Q: The target is the small-conductance mechanosensitive channel from Pseudomonas amygdali.

Target sequence: MLNLVGNNKIFSDTIINFSSNDFRSVELTAILPGTADEQAIIPRLKDQIARLPNVLSSPAVDVHLSSTTADFITLSVRPYCHNNHYDSVHRQTLALIRALMLNMS

Starting binder: GGSRTININIRLTDDGTVITYDINIHIDEDGDITTTLDVTIDDDDGSPDVQVTVIKDRKDIFVIIDDDDRDIVIFIPDSDDVSTTDDVDFVIQ

Here is the predicted structure of the unmutated complex.
Amino acid sequence: MLNLVGNNKIFSDTIINFSSNDFRSVELTAILPGTADEQAIIPRLKDQIARLPNVLSSPAVDVHLSSTTADFITLSVRPYCHNNHYDSVHRQTLALIRALMLNMS
Amino acid sequence: GGSRTININIRLTDDGTVITYDINIHIDEDGDITTTLDVTIDDDDGSPDVQVTVIKDRKDIFVIIDDDDRDIVIFIPDSDDVSTTDDVDFVIQ
């Protein structure tokens, strides 16, 4: 009947998890014309978003092709940030996507 | 110029729940924009906290659907011609 084994593991794991429990993803879906070159766009978006203030490097920004149709392609865009930076990262990521989309035309 | 009408129909499945967004955007000859949004959740009329922003940059239309936990961002290039009606249909999973 010993709390010692569980307590040591629980406290050690709990301390490590405190820093990771304070982050979230911003969730964006970008719909582009089917003529867009996603192979060029995806790494460019990843790089630009990763340079934004308060975007975490771990977990890394996730940008990937999620679906295609005859006329459109769909990208999933997920930067990660601490909760207190969500609003600023959200607005800045949206501005980057808008700027990229407007430069494609 | 002419007028432009854009009909956007999005069907999104989120953890087994089907959400539809039906958006009508009308841009008259003066450039004035009128937007309506209808949302359904599993075929019932929904009234979630959803905001639609329509940005016209010269000839191009940029549509943002802001649904608390996610945004759907759509770039619609302008038509070269006068009065157009565009239908934009998506399925997102």
């Amino acid at each position: 009947m010993l709390n010692l084994v569980g307590n040591n593991k629980i406290f050690s794991d709990t301390i490590i998890n405190f820093s990771s429990n304070d982050f979230r993803s911003v969730e964006l879906t970008a719909i582009l014309p089917g003529t867009a070159d996603e192979q060029a766009i995806i790494p460019r978006l990843k790089d630009q978003i990763a340079r934004l203030p308060n975007v975490l490097s771990s977990p890394a920004v996730d940008v990937h092709l999620s679906s295609t149709t005859a006329d459109f392609i769909t990208l999933s865009v997920r930067p990660y940030c601490h909760n207190n930076h969500y609003d600023s990262v959200h607005r800045q990521t949206l501005a980057l996507i808008r700027a990229l989309m407007l430069n494609m035309s | 110029g002419g007028s432009r009408t854009i009909n956007i129909n999005i069907r999104l499945t989120d953890d087994g729940t089907v959400i539809t967004y039906d958006i009508n955007i009308h841009i008259d000859e003066d450039g004035d924009i009128t937007t309506t949004l209808d949302v359904t959740i599993d075929d019932d009329d929904g009234s979630p906290d959803v905001q639609v922003t329509v940005i016209k940059d010269r000839k191009d239309i940029f549509v943002i659907i802001d649904d608390d936990d996610r945004d759907i961002v759509i770039f619609i290039p302008d038509s070269d011609d006068v009065s157009t009606t565009d239908d934009v249909d998506f399925v997102i999973q």

All structures and outcomes here are a model's predictions, not laboratory measurements.

What does the first trial, D69->E in the binder, do?

A: Predicted binding is essentially unchanged. D69 sits in a loop and only grazes the target's R24 and E27. Glutamate keeps the charge, adds length and grazes just E27. Binder I72 also gains contact with target I31, to no clear benefit. The starting design remains the running best.

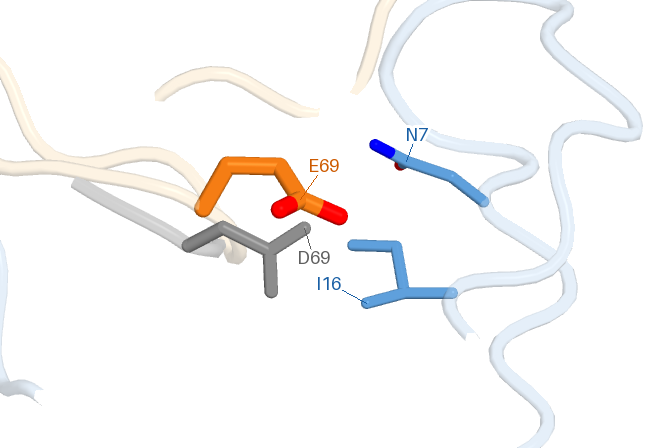
D69->E near target N7 and I16, with the old binder laid onto the new pose; close-ups show old side chains in gray, new ones in orange and target residues in blue. Throughout, dashed lines are the polar contacts of just the one model drawn; the text goes by what most predictions agree on, which may be fewer bonds.

Q: What about D87->N?

A: It is predicted to be neutral and is not kept. D87, on the binder's seventh strand, has no lasting contact with the target. Asparagine removes the charge and merely brushes target F72, while binder I72 again meets target I31.

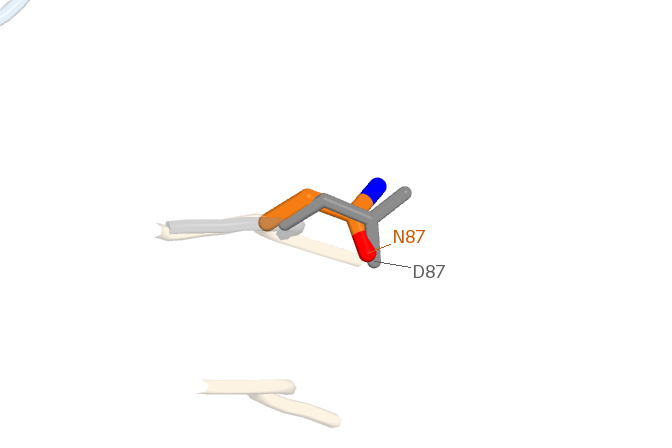
D87->N, with the old binder laid onto the new pose and no target residue close enough to draw.

Q: How does F75->I fare?

A: The change is predicted to be harmless, but no improvement, so F75 stays. On the binder's sixth strand, it hydrogen-bonds through its backbone to target I31 and rests against target P33 and M101. Isoleucine preserves all this and adds target L32, suggesting that this nonpolar patch does not require an aromatic ring.

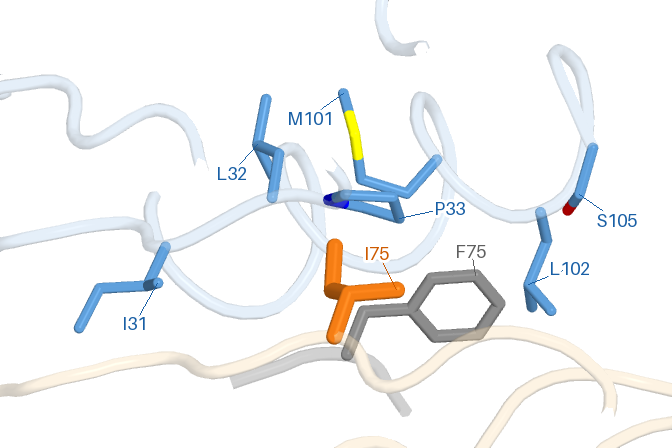
F75->I with target I31, L32, P33, M101, L102 and S105.

Q: And I64->L, on the binder's fifth strand?

A: Predicted binding is about the same. I64 makes no consistent contact with the target, whereas leucine, the same size but branched farther out, reaches L94 on the target's helix. An added hydrophobic contact is evidently not always enough, and I64 stays.

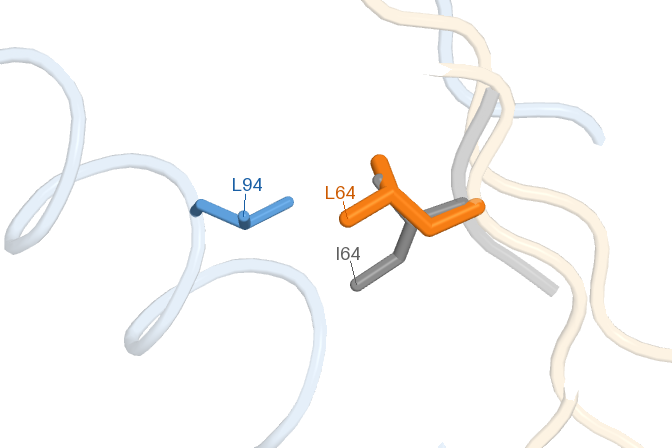
I64->L beside target L94.

Q: What happens with D69->Q?

A: The predicted effect is neutral. The pose shifts, and glutamine skims target E27 while losing aspartate's faint contact with target R24. Since glutamate and glutamine both do about as well as aspartate, charge seems to matter little here. The starting design still stands.

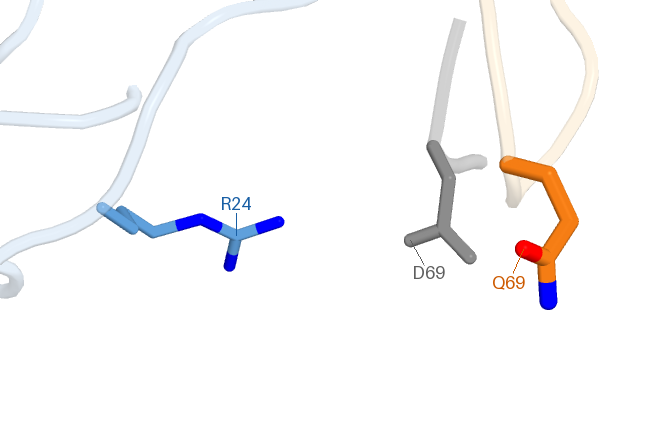
D69->Q near target R24.

Q: What does F62->W do?

A: It is a predicted loss and is dropped. F62, on the binder's fifth strand, lies against R98 and M101 of the target's helix. With tryptophan, the binder has no reliable placement. Its larger double ring may not fit the space that phenylalanine occupies.

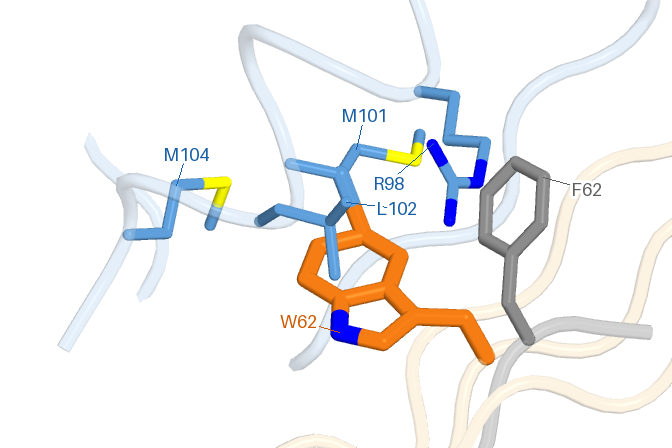
F62->W with target R98, M101, L102 and M104.

Q: How about G46->V, in a binder loop?

A: The predicted effect is positive, and this becomes the running best. Neither residue makes lasting contact with the target. Binder I72 gains contact with target I31, but that also happens in neutral trials, so the contacts do not explain the gain. Valine restricts the backbone more than glycine and might steady the loop.

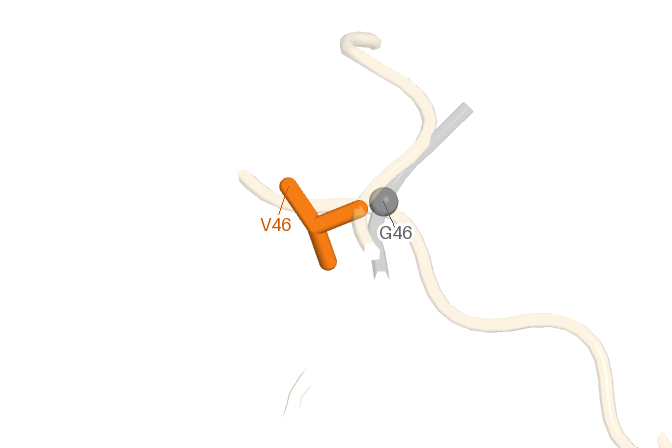
G46->V, with no target residue close enough to draw.

Q: With V46 in place, what does D71->E do?

A: It is predicted to be strongly deleterious, so D71 stays. This sixth-strand residue pairs its backbone with target E27 and T29, sits against target L28 and H90, and hydrogen-bonds to H90. With glutamate, no dependable binding arrangement emerges. The charge is identical, so the likely problem is reach: an extra methylene could misplace the carboxylate and disturb the strand pairing.

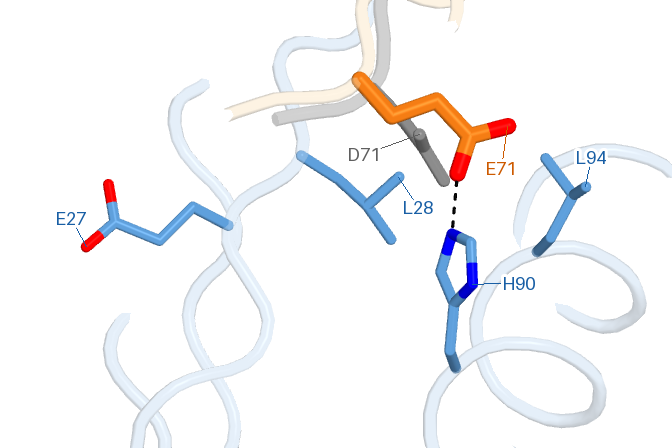
D71->E with target E27, L28, H90 and L94.

Q: What is the outcome of F75->R?

A: Predicted binding is sharply reduced, and the change is discarded. In the running best, F75 bonds to the backbone of target I31 and covers target P33, M101 and M104. The arginine variant cannot be placed with confidence. Given that isoleucine is tolerated, the likely cost is putting a charge into a nonpolar patch.

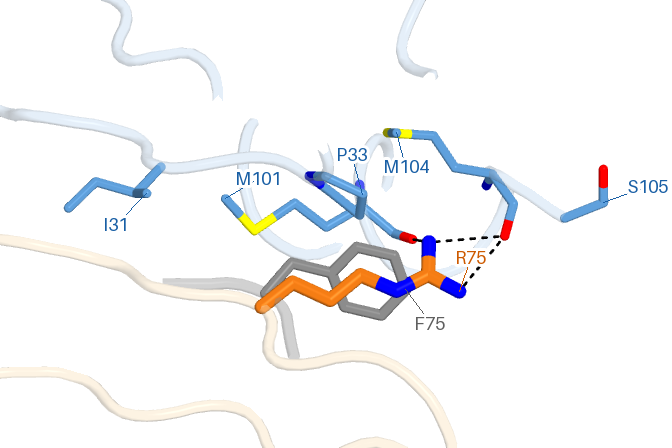
F75->R with target I31, P33, M101, M104 and S105.

Q: And F75->P?

A: This is a large predicted loss, with no trustworthy pose, and F75 remains. Proline is nonpolar, but it lacks a backbone NH and distorts strands. It probably disrupts the pairing with target I31, and it is too short to cover the target's methionines as phenylalanine does.

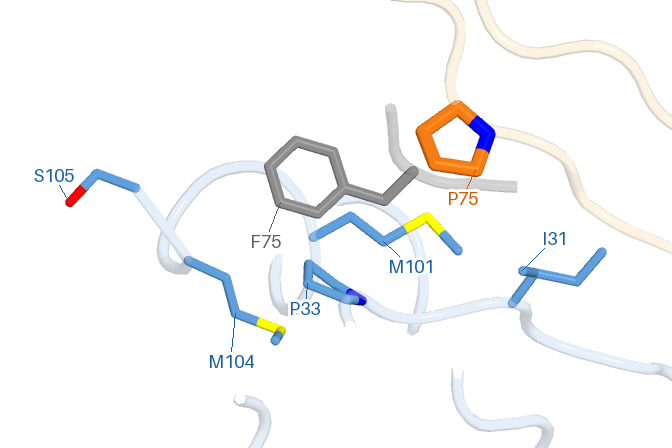
F75->P with target I31, P33, M101, M104 and S105.

Q: What does I92->K do, on the binder's seventh strand?

A: It is predicted to be harmful and is not carried forward. Both isoleucine and lysine only graze target T29, but binder F90 trades its contact with target F72 for target T74. A flexible, charged residue may unsettle this strand and cost F90 its aromatic partner.

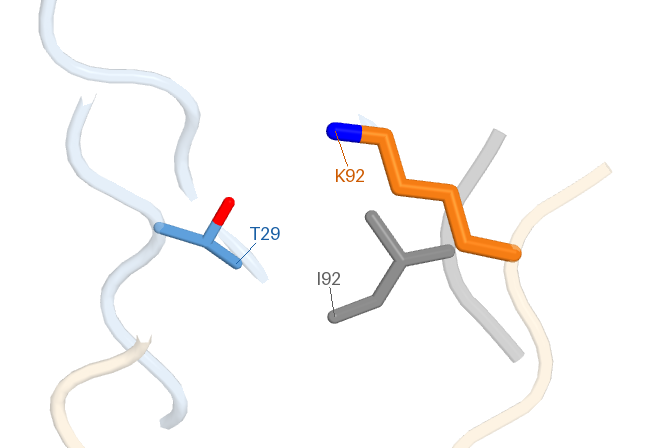
I92->K beside target T29.

Q: How does V73->N turn out?

A: The predicted effect is strongly negative, so it is set aside. V73, on the binder's sixth strand, makes backbone hydrogen bonds with target T29 and I31 while its side chain meets target L94 and M101. Asparagine leaves the binder's placement uncertain. Its polar amide probably finds no partner among these greasy side chains, and it favors strands less than valine does.

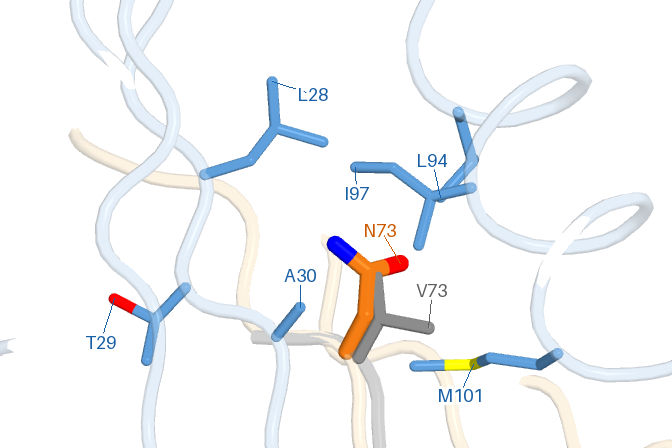
V73->N, with the variant laid onto the earlier design's pose, among target L28, T29, A30, L94, I97 and M101.

Q: What about V73->L?

A: Predicted binding is greatly improved, giving a new running best. Leucine keeps the backbone bonds to target T29 and I31 and the contact with target M101, and it reaches target I97 where valine met L94. Elsewhere, binder F75 gains target S105 and binder I92 settles against target T29, while binder I72 loses target I31. A longer hydrophobic side chain seems to fill the space between the target's strand and helix better, which also fits the result with asparagine.

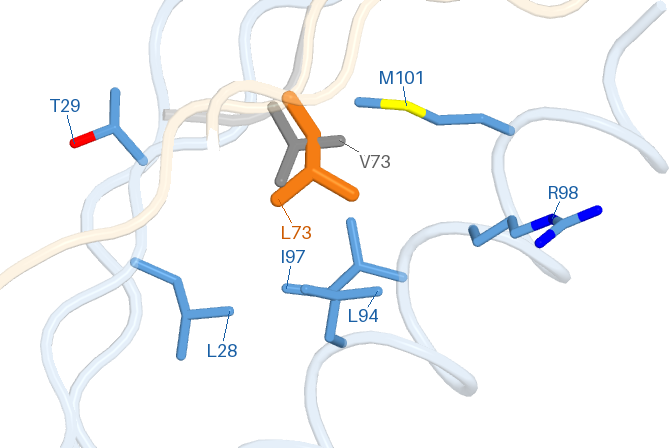
V73->L with target L28, T29, L94, I97, R98 and M101.

Q: Building on V46 and L73, what does V88->F do?

A: It is predicted to be beneficial and joins the running best. On the binder's seventh strand, valine and phenylalanine both lie against target F72, and binder I72 loses a contact with target T29. With no new partner, the gain may come from the ring offering target F72 a broader surface.

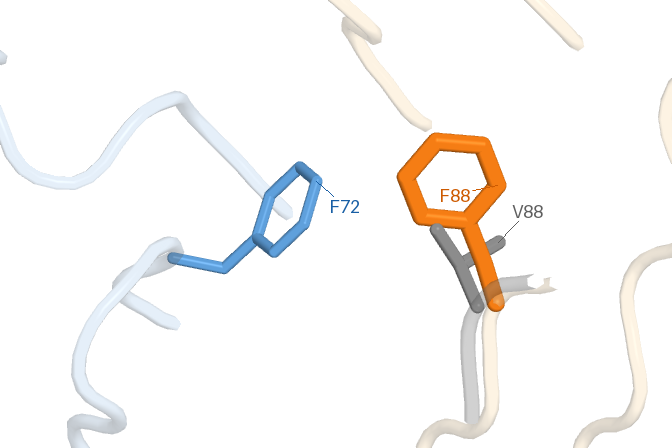
V88->F beside target F72.

Q: What follows from I74->W?

A: Predicted binding is heavily reduced, so I74 is retained. It rests on target I31 from the middle of the binder's pairing strand. With tryptophan, the model settles on no convincing complex. The bulky ring may crowd target I31 and push the paired strands apart.

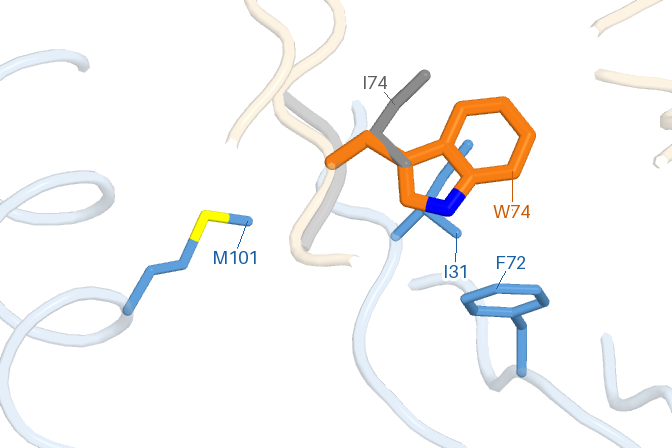
I74->W with target I31, F72 and M101.

Q: And I72->V in the binder?

A: It is predicted to be harmless but brings no gain, and I72 stays. Both residues only brush target T29 and I31 from the sixth strand. Valine keeps the branched, strand-friendly shape, and the missing carbon apparently contributes little.

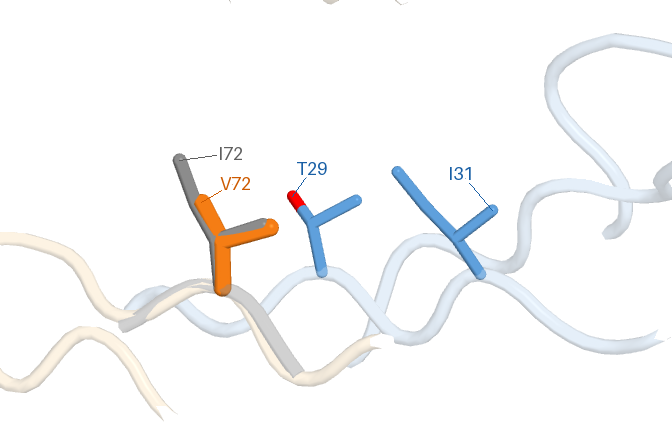
I72->V with target T29 and I31.

Q: What does I92->V do?

A: Predicted binding is effectively unchanged, and the running best stays as it is. I92 now rests against target T29, and valine holds that contact. Together with the earlier lysine trial, this suggests that nonpolar character matters more here than exact size.

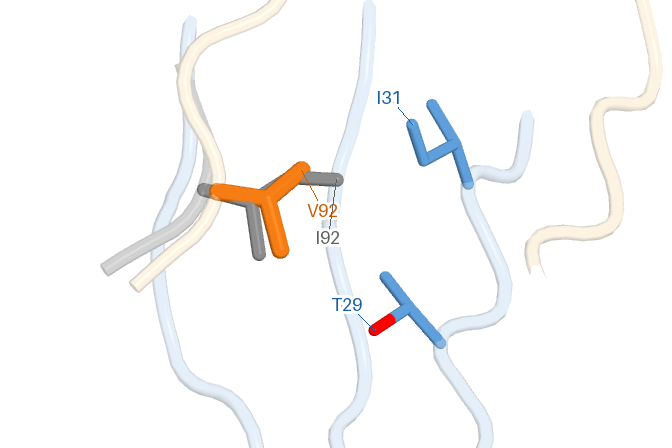
I92->V with target T29 and I31.

Q: How does K59->L, in a binder loop, fare?

A: It is predicted to be very harmful and is not kept. Neither residue holds a contact with the target, yet nearby contacts rearrange. Binder D57 swaps its hydrogen bond to target S105 for a salt bridge with target R98. Binder F62 moves from S105 to R98, and binder I64 loses R98. Replacing lysine may reshape the loop and loosen its hold on the end of the helix, though that is only an inference.

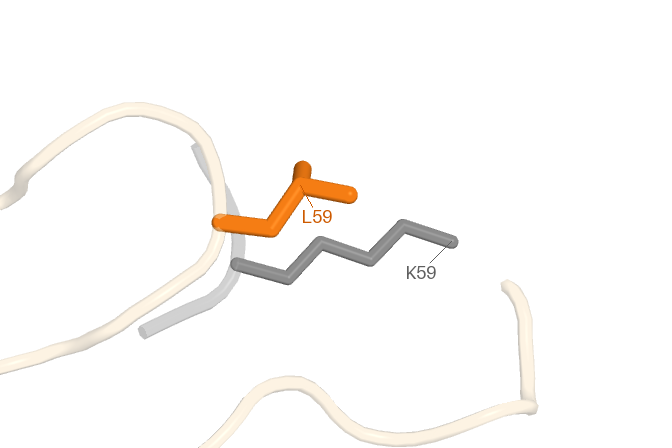
K59->L, with the old binder laid onto the new pose and no target residue close enough to draw.

Q: Which design is best overall?

A: The one carrying G46->V + V73->L + V88->F. It is a large predicted gain over the start, and its interface is modelled with confidence.

Final binder: GGSRTININIRLTDDGTVITYDINIHIDEDGDITTTLDVTIDDDDVSPDVQVTVIKDRKDIFVIIDDDDRDILIFIPDSDDVSTTDDFDFVIQ

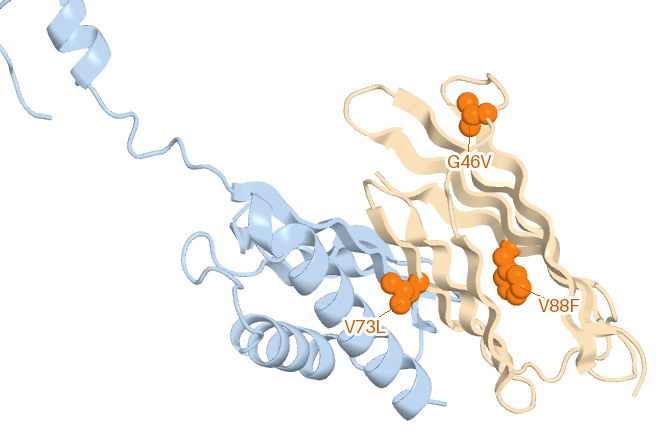
The whole final complex, with the target pale blue, the binder pale orange and side chains that differ from the start as orange spheres.

Q: What does this target want from a binder?

A: The predictions favor a strand that pairs with the target's backbone at E27, T29 and I31, through binder positions 71, 73 and 75. At 71 they favor aspartate, short enough to suit its hydrogen bond with target H90. At 73 they favor leucine, nestled against target L94, I97, R98 and M101. Position 75 prefers a sizable hydrophobic residue near target L32 and P33, with phenylalanine and isoleucine comparable.

Around this core, binder I74 covers target I31, F88 and F90 meet target F72, and isoleucine or valine at 92 suits target T29. Along the target's helix, binder F62 lies against M101, L102 and S105, binder I55 and I64 meet R98, and binder D57 and D60 hydrogen-bond to S105. Away from direct contact, the predictions favor valine over glycine at 46 and lysine over leucine at 59.

They disfavor lengthening D71, polar or charged residues at 73, 75 and 92, proline in the pairing strand, and tryptophan at 62 or 74. Extra size appears to pay only where the target has room for it.